The target was a DUF1858 domain-containing protein from Fervidobacteriaceae, and the sequence used may represent just one domain of it. Its binding site combined helical surfaces with two loop regions, offering a mixture of hydrophobic side chains, polar side chains and exposed backbone.

Target sequence: MSGNVYINENTSFEKIAEYFPYLIQPLLEKGIKVIVCGDVKWGTIGEEIEKMGLKKEDILKELNEIAQKNGGPVRSLKLDL

The binder was an antibody Fv, a pair of heavy-chain and light-chain variable domains, which started as: VH: QVQLQESGPGLVKPSETLSLTCTVSGFPISDYLWHWVRQAPGKGLEWLGVILSKVYYDYNTPFTSRLTISVDTSKNQFSLKLSSVTAADTAVYYCARLGDFPFDHWGQGTLVTVSS VL: EIVLTQSPDFQSVTPKEKVTITCRASQSVSTNLHWYQQKPDQSPKLLIKHASTLVSGIPSRFSGSGSGTDFTLTINSLEAEDAATYYCQQNYGGSYTFGQGTKLEIK

The predicted pose of the binder on its target:
């Protein structure tokens, strides 16, 4: 299998901010804010994509390509424990 | 137009805390990855750390016990504190924004000298 | 930890000559490798992003190539204003590191 699926429709904005912070700017360019008033937005990326009327499959594919180029998550859950 | 400006004392005594502020204009600070990078006289660039709002930060390994980076969204500023400084911490300190992988915006830099 | 090693550390060069600077990563960084120019008393200036993409406003004599672990910055016809220190930089997997720098001087 080539390429990992790092982001799916159930991925929370909290997970994006903590593990994939390099997605913040690409998402902002699409009109999707992860951080609002200094706090992480409630909910999942899939819910927001639908709410905005964007094509979920296309957006998730692009986010995963960006994540692959950036080497995946920036921290390990083991390091957090 | 995004602009970054470092400010703070240019002289710090050994064992004290170096404290700098980066003021960001042209863009809300909460939406980007903000970095501190330093350069000792005649030496190369050294990455210090990154912050994203109050939700993500990371520090270069040698600095994890001495470095704090923080954000003040009301002033559109982020700050650096480096405790227990020595002469080895004398450097030009830069703030920078990460944009689409590279550091696309830099402050002008401020020299901090650690001396008695 | 991803270490970037540049070569050479220093080069004295004649105008109009071709200059090649290399950057080797201790592990793959894909194409997440960028090049900066720094002149004395100035902030670093981005030249090349994503290994090979020339930044708008940078002269076309600058080019970059490579992927994975081996990267090259090329100046095809050196001009006097190109005397500076050059750095590679990567941000892969949450790691942010610079090469040690390459200083170019004009003969």
């Amino acid at each position: 299998m080539s390429g990992n699926v790092y982001i799916n429709e159930n991925t929370s904005f909290e997970k994006i901010a903590e593990y994939f912070p390099y997605l913040i700017q690409p998402l902002l360019e699409k009109g999707i804010k992860v951080i609002v008033c200094g706090d992480v937005k409630w909910g999942t990326i899939g819910e927001e994509i639908e709410k905005m009327g964007l094509k979920k499959e296309d957006i998730l594919k692009e986010l995963n390509e960006i994540a692959q180029k950036n080497g995946g998550p920036v921290r390990s859950l083991k390091l957090d424990l | 137009q995004v602009q970054l400006q470092e400010s703070g004392p240019g002289l710090v005594k050994p064992s004290e805390t170096l404290s700098l502020t980066c003021t960001v204009s042209g863009f809300p600070i909460s939406d980007y990855l903000w970095h501190w990078v330093r350069q000792a006289p005649g030496k190369g660039l050294e990455w210090l750390g990154v912050i994203l709002s109050k939700v993500y930060y990371d520090y270069n390994t040698p600095f994890t016990s001495r470095l704090t980076i923080s954000v003040d969204t009301s002033k559109n500023q982020f700050s650096l504190k480096l405790s227990s400084v020595t002469a080895a911490d004398t450097a030009v300190y830069y703030c920078a924004r990460l944009g689409d992988f590279p550091f696309d915006h830099w402050g002008q830099g401020t020299l901090v000298t650690v001396s008695s | 930890e991803i270490v970037l090693t540049q070569s050479p550390d220093f080069q004295s060069v004649t105008p109009k000559e071709k200059v090649t600077i290399t950057c080797r990563a201790s592990q793959s960084v894909s194409t997440n490798l960028h090049w900066y120019q720094q002149k004395p008393d100035q902030s670093p200036k981005l030249l090349i992003k994503h290994a090979s993409t020339l930044v708008s406003g940078i002269p076309s004599r600058f080019s970059g190539s490579g992927s994975g672990t081996d990267f090259t910055l090329t100046i095809n016809s050196l001009e006097a204003e190109d005397a500076a220190t050059y750095y590679c930089q990567q941000n892969y997997g949450g790691s942010y590191t610079f090469g040690q720098g390459t200083k170019l001087e004009i003969k």

Residues are numbered sequentially along each chain, not by an antibody scheme. Every structure and outcome here was computed rather than measured.

In the starting model, heavy-chain Asp31, Tyr32 and Leu33 of CDR-H1 lay against target Leu28, Gln25 and Pro21, respectively. CDR-H2 reached from target Pro21 and Ile24 to both loop regions. In CDR-H3, the backbone of heavy-chain Asp100 hydrogen-bonded to target Gln25, and heavy-chain Phe101 rested on target Ile66 and Asn70. That asparagine also formed hydrogen bonds with light-chain Asn32 and, backbone to backbone, with light-chain Gly93. Each trial altered the best design so far, called the template, and only improvements were carried forward.

Trial 1 made light-chain Y92N, and predicted affinity stood far below that of the template. This CDR-L3 tyrosine had covered target Lys69, Asn70 and Gly71, where a helix gives way to a loop. The variant could not be placed reliably, but asparagine probably lacked the breadth to replace the ring.

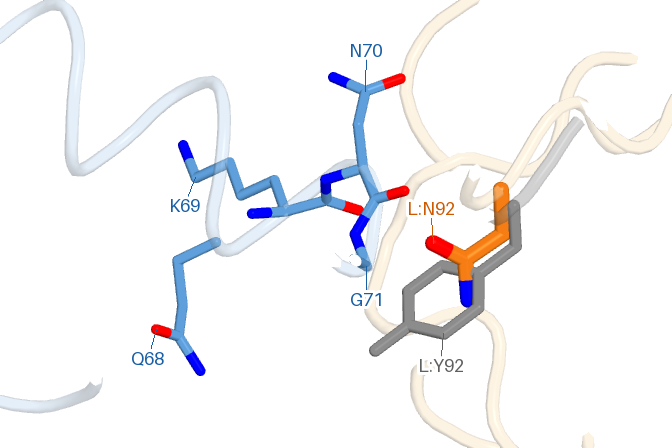
Light-chain Y92N beside target Gln68, Lys69, Asn70 and Gly71, with the old side chain gray, the new one orange and target residues blue. The close-ups each come from a single predicted structure, whose polar contacts are dashed; the text counts only contacts that most of the models share.

For the binder carrying light-chain G94M in trial 2, modelled association was disfavored relative to the template. The CDR-L3 glycine had only grazed target Val74, and no dependable pose emerged with methionine. The loop may have needed glycine's small size or backbone freedom.

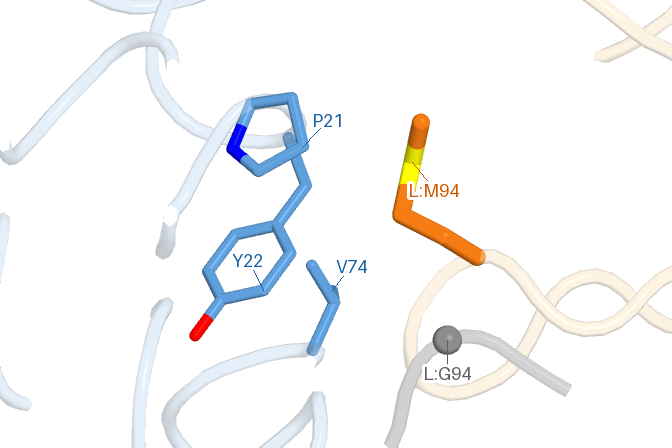
Light-chain G94M near target Pro21, Tyr22 and Val74.

In trial 3, heavy-chain S53L with light-chain Y92S made the Fv a far poorer predicted binder. Heavy-chain Ser53 had hydrogen-bonded to the backbone of target Gly38, which a leucine side chain cannot do, and light-chain position 92 again lost its ring. The new binding geometry was uncertain, and either loss could have contributed.

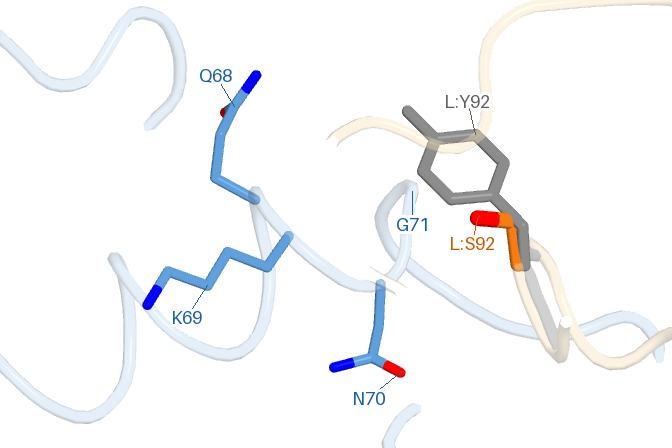
Light-chain Y92S beside target Gln68, Lys69, Asn70 and Gly71.

Under heavy-chain Y56F and Y57Q in trial 4, the computed interface became neither clearly stronger nor weaker, so the template stayed. Heavy-chain Phe56 met target Pro21, Val74 and Arg75 as tyrosine had, suggesting that the hydroxyl was dispensable. Heavy-chain position 57 kept its hydrogen bond to target Arg75, a bond made through the binder's backbone and thus available to glutamine too.

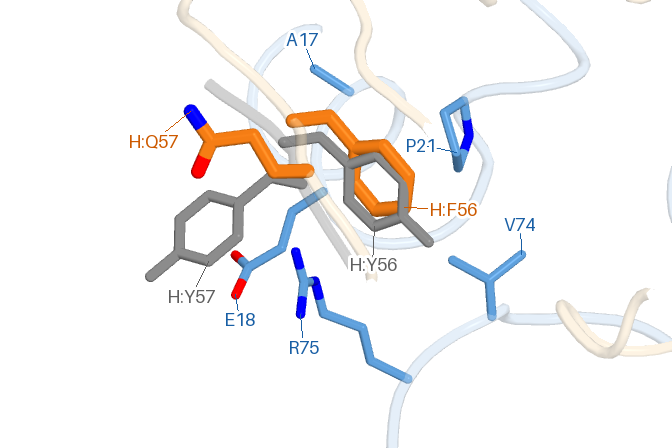
Heavy-chain Y56F and Y57Q near target Pro21, Val74 and Arg75.

The variant in trial 5, heavy-chain S30I with L98Y, was predicted to lose much of its affinity. Heavy-chain Ser30 had only brushed target Ile35, and heavy-chain Leu98 had scarcely reached target Gln25. Larger side chains might have disturbed CDR-H1 or CDR-H3, but without a trustworthy pose these faint contacts did not explain the loss.

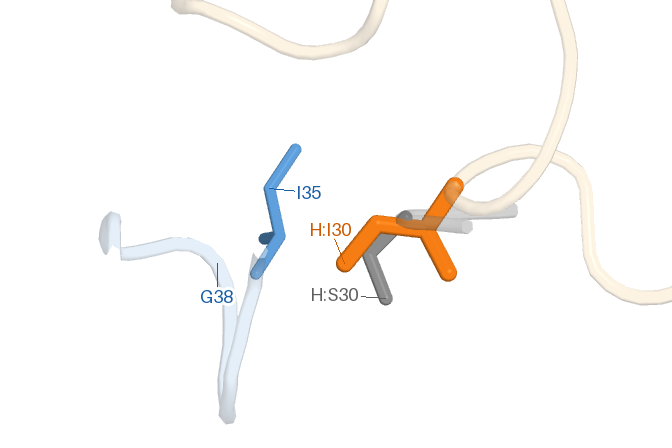
Heavy-chain S30I near target Ile35 and Gly38.

Heavy-chain Y32D and Y56H, placed in the template in trial 6, shifted predicted binding very unfavorably. The first tyrosine had leaned on target Gln25, the second on target Pro21, Val74 and Arg75. The variant's contacts remained unresolved, though both replacements were smaller and more polar and plausibly offered poorer packing surfaces.

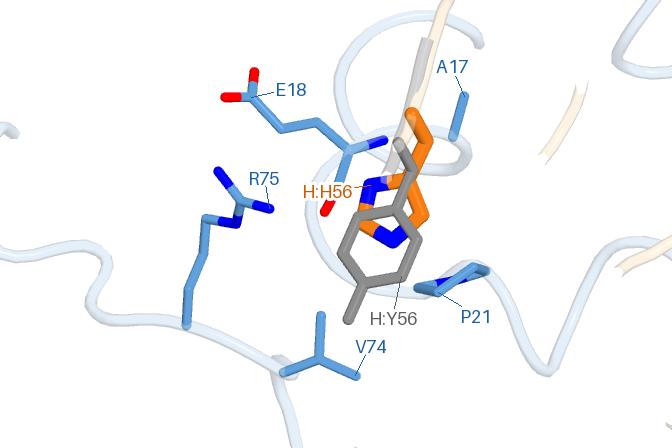
Heavy-chain Y56H near target Pro21, Val74 and Arg75.

After heavy-chain L98E in trial 7, predicted affinity stood below that of the template. The leucine had made only glancing contact with target Gln25, and the variant had no reliable placement. A charge here may have unsettled the base of CDR-H3, affecting the interface indirectly.

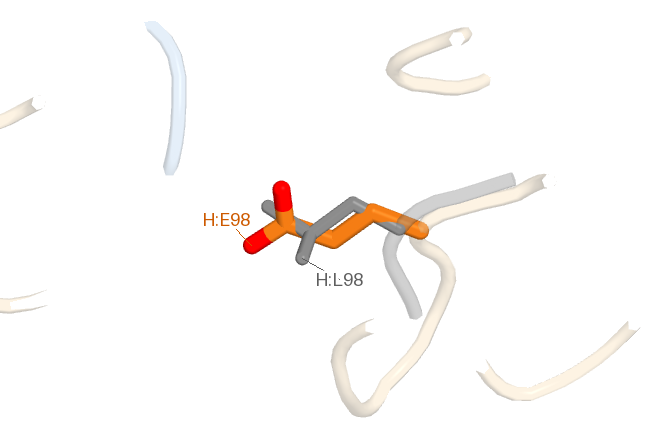
Heavy-chain L98E laid onto the earlier design's pose, with no target residue close enough to draw.

For the binder carrying heavy-chain G99Y and light-chain V55A in trial 8, modelled association was favored over the template. Where glycine had hardly met target Gln25, the new CDR-H3 tyrosine lay against target Gln25 and Glu29 and hydrogen-bonded to the latter. Tyrosine suits such a surface because its ring can cover side-chain carbons while its hydroxyl donates to a carboxylate. Light-chain position 55, in CDR-L2, had no persistent target contact before or after. The tyrosine thus offered the visible explanation, but neither substitution was tested alone. Both entered the template.

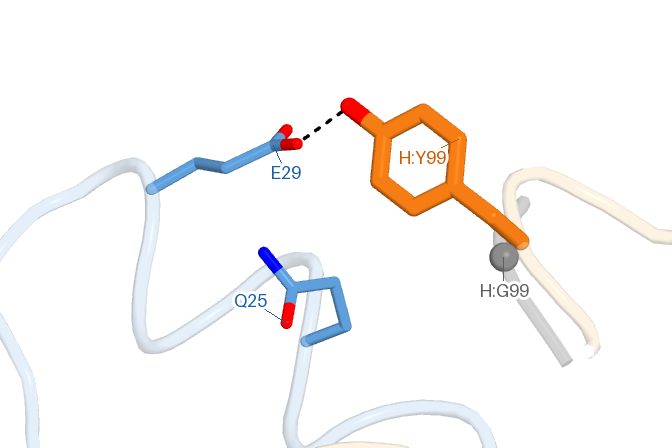
Heavy-chain G99Y beside target Gln25 and Glu29.

In trial 9, light-chain S30N made the Fv a far better predicted binder than the updated template. The CDR-L1 serine had made no lasting contact, whereas asparagine reached target Lys69, which light-chain Tyr92 stopped touching. Elsewhere, heavy-chain Val55 gained contact with target Ile35, and heavy-chain Phe101 with target Tyr22. The slightly longer polar side chain may therefore have helped the whole Fv seat more closely. This variant became the template.

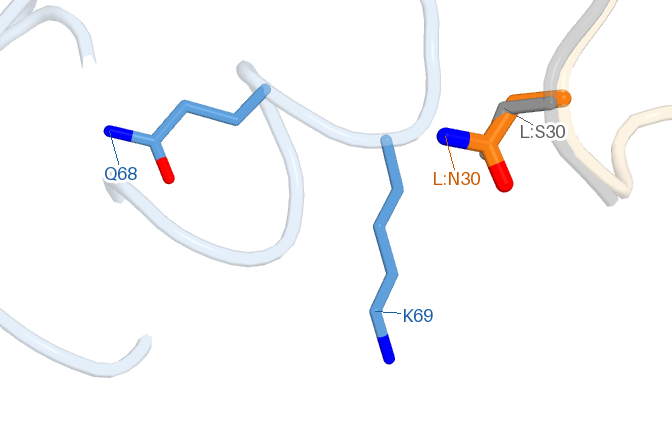
Light-chain S30N beside target Gln68 and Lys69.

Under heavy-chain S30F and Y32N in trial 10, the computed interface became much weaker. Phenylalanine settled against target Ile35, which serine had merely skimmed, but asparagine retained little of the tyrosine's contact with target Gln25. The new hydrophobic contact may have failed to repay the lost ring, or the added bulk may itself have been costly.

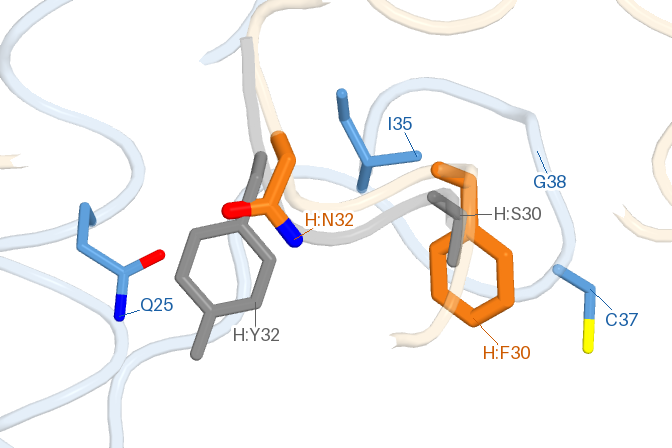
Heavy-chain S30F and Y32N near target Gln25, Ile35, Cys37 and Gly38.

The heavy-chain L52F variant of trial 11 was predicted to lose affinity sharply. In the template, this CDR-H2 leucine nestled among target Pro21, Ile24 and Ile35. Phenylalanine kept the isoleucines but lost the proline, while heavy-chain Tyr32 picked up target Leu28. Since both side chains are hydrophobic, the patch apparently selected for shape, preferring branched leucine to a larger, flat ring.

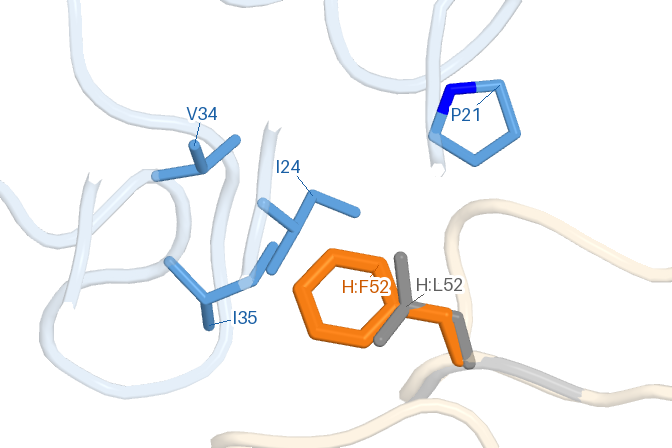
Heavy-chain L52F among target Pro21, Ile24, Val34 and Ile35.

Light-chain N30H, placed in the template in trial 12, shifted predicted binding strongly for the worse. Histidine did not sustain the asparagine's contact with target Lys69, which returned to light-chain Tyr92, and heavy-chain Ser53 lost contact with target Ile35. Neither the smaller serine nor the bulkier histidine had engaged the lysine, suggesting a particular fit for asparagine.

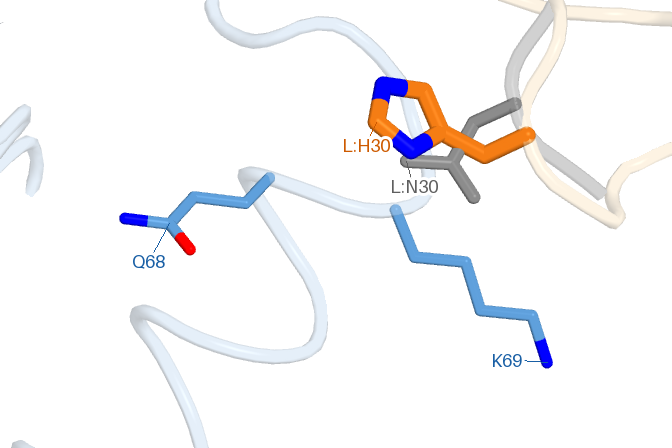
Light-chain N30H near target Gln68 and Lys69.

After heavy-chain Y99E in trial 13, expected affinity stood far below that of the template. Glutamate still touched target Gln25 and even hydrogen-bonded to it, but the tyrosine's bond to target Glu29 gave way to neighboring negative charges, which probably repelled each other. Heavy-chain Ser53 and Val55 also parted from target Ile35, while light-chain Tyr92 regained target Lys69.

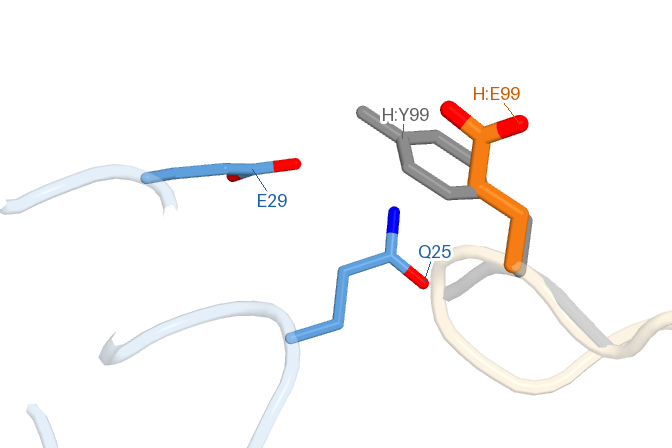
Heavy-chain Y99E beside target Gln25 and Glu29.

For the binder carrying heavy-chain K54A and Y56L in trial 14, modelled association was heavily disfavored. The lysine had rested on target Gly38, and the tyrosine had spanned target Pro21, Val74 and Arg75. No convincing pose was found. Both substitutions trimmed CDR-H2 side chains and probably reduced packing, but their effects could not be separated.

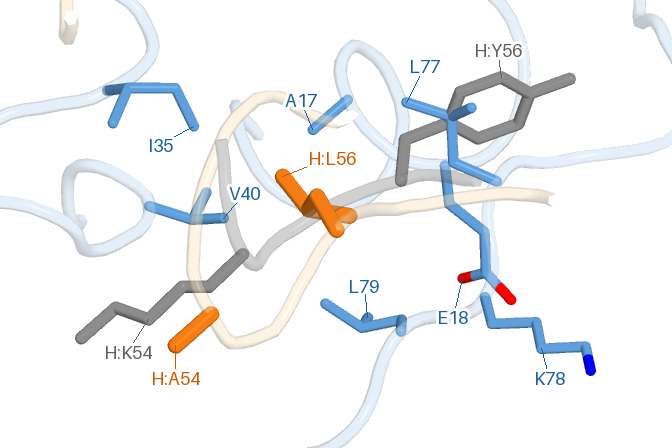
Heavy-chain K54A and Y56L with target Ala17, Glu18, Ile35, Val40, Leu77, Lys78 and Leu79.

In trial 15, heavy-chain Y99R made the Fv a far poorer predicted binder. Although opposite in charge to target Glu29, arginine hardly reached it, and the tyrosine's hydrogen bond and its packing against target Gln25 were gone. The binder shifted: heavy-chain Asp31, Leu33 and Leu52 left target Leu28, Pro21 and Ile24, respectively. New contacts, including backbone hydrogen bonds from heavy-chain Leu33 to target Gln25 and from heavy-chain Asp100 to target Glu29, evidently did not compensate. With either charge faring badly, tyrosine's shape and hydroxyl seemed to matter more than charge pairing.

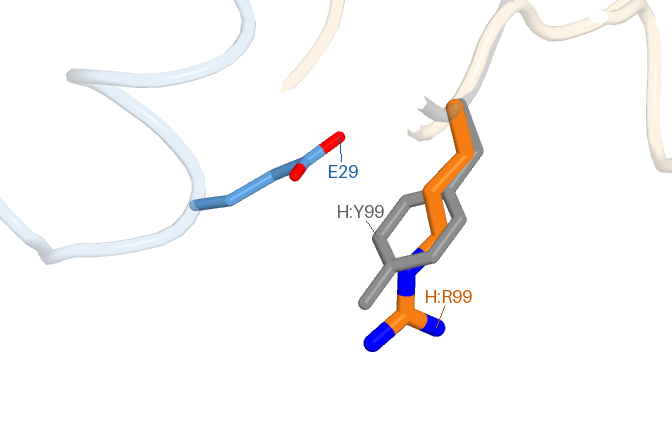
Heavy-chain Y99R near target Glu29, with the old binder laid onto the new pose.

Under heavy-chain L98E and light-chain N30S in trial 16, the computed interface became far weaker. The leucine had no regular target contact in this template, whereas the asparagine had lain against target Lys69. The variant's pose was uncertain, but the outcome agreed with earlier trials, since one substitution had been unfavorable alone and the other undid a large gain.

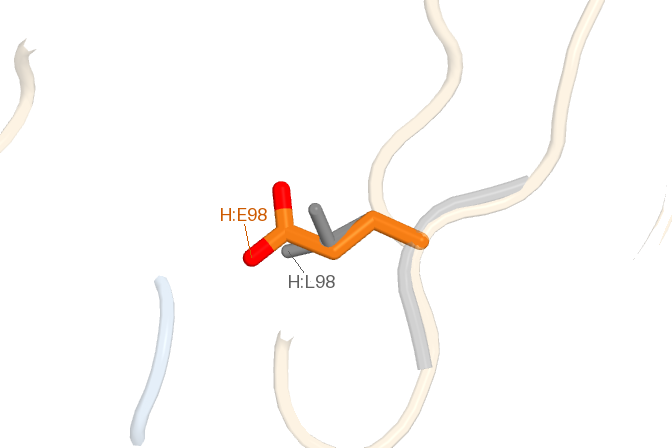
Heavy-chain L98E superimposed on the earlier design's pose, with no target residue near enough to show.

The variant in trial 17, heavy-chain L52M with light-chain G94N, was predicted to lose a great deal of affinity. The leucine had fitted against target Pro21, Ile24 and Ile35, and the glycine had just skirted target Val74. New contacts could not be assigned with confidence. Flexible methionine may have filled the patch less well, or CDR-L3 may again have missed its glycine.

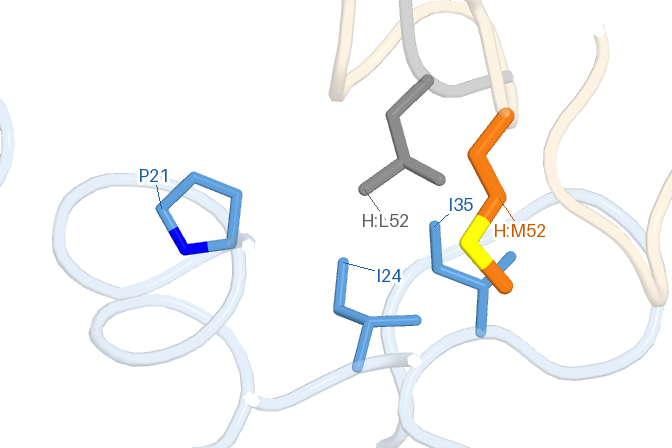
Heavy-chain L52M near target Pro21, Ile24 and Ile35.

The best design overall came from trial 9 and carried heavy-chain G99Y with light-chain S30N and V55A. Its predicted binding was far better than that of the starting design, and its interface was modelled with moderate confidence.

Final sequence: VH: QVQLQESGPGLVKPSETLSLTCTVSGFPISDYLWHWVRQAPGKGLEWLGVILSKVYYDYNTPFTSRLTISVDTSKNQFSLKLSSVTAADTAVYYCARLYDFPFDHWGQGTLVTVSS VL: EIVLTQSPDFQSVTPKEKVTITCRASQSVNTNLHWYQQKPDQSPKLLIKHASTLASGIPSRFSGSGSGTDFTLTINSLEAEDAATYYCQQNYGGSYTFGQGTKLEIK

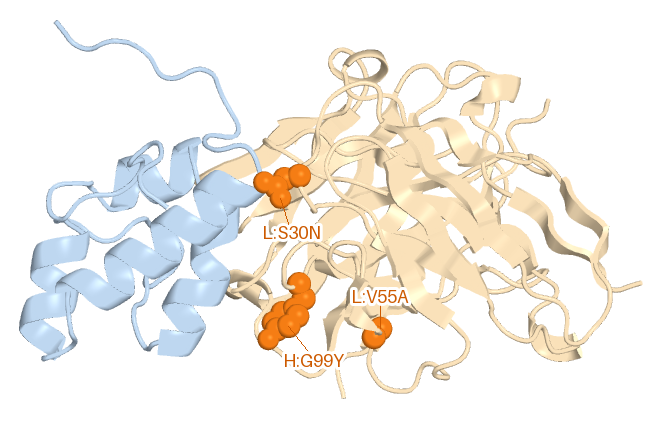
The final complex, with the target pale blue, the binder pale orange and side chains that differ from the start as orange spheres.

Taken together, the predictions favored uncharged, well-fitting side chains against the target's polar helical surfaces. These were tyrosine at heavy-chain position 99, facing target Gln25 and Glu29, and asparagine at light-chain position 30, facing target Lys69. They also favored keeping light-chain Tyr92 over target Asn70 and Gly71. Heavy-chain Phe101 and light-chain Asn32 and Gly93 held target Asn70 as well, but were never varied.

On the hydrophobic part of the site, the models preferred leucine at heavy-chain position 52, against target Pro21, Ile24 and Ile35. Paired substitutions suggested, less firmly, tyrosine or phenylalanine at heavy-chain position 56 and tyrosine at heavy-chain position 32. Heavy-chain position 57, which bonded through its backbone, accepted glutamine.

The changes to avoid, by these predictions, were a charge of either sign at heavy-chain position 99, a ring at heavy-chain position 52 or light-chain position 30, and small polar replacements for the packing tyrosines. Heavy-chain Leu98 and light-chain Gly94 were also best left alone, even though they made little or no contact with the target.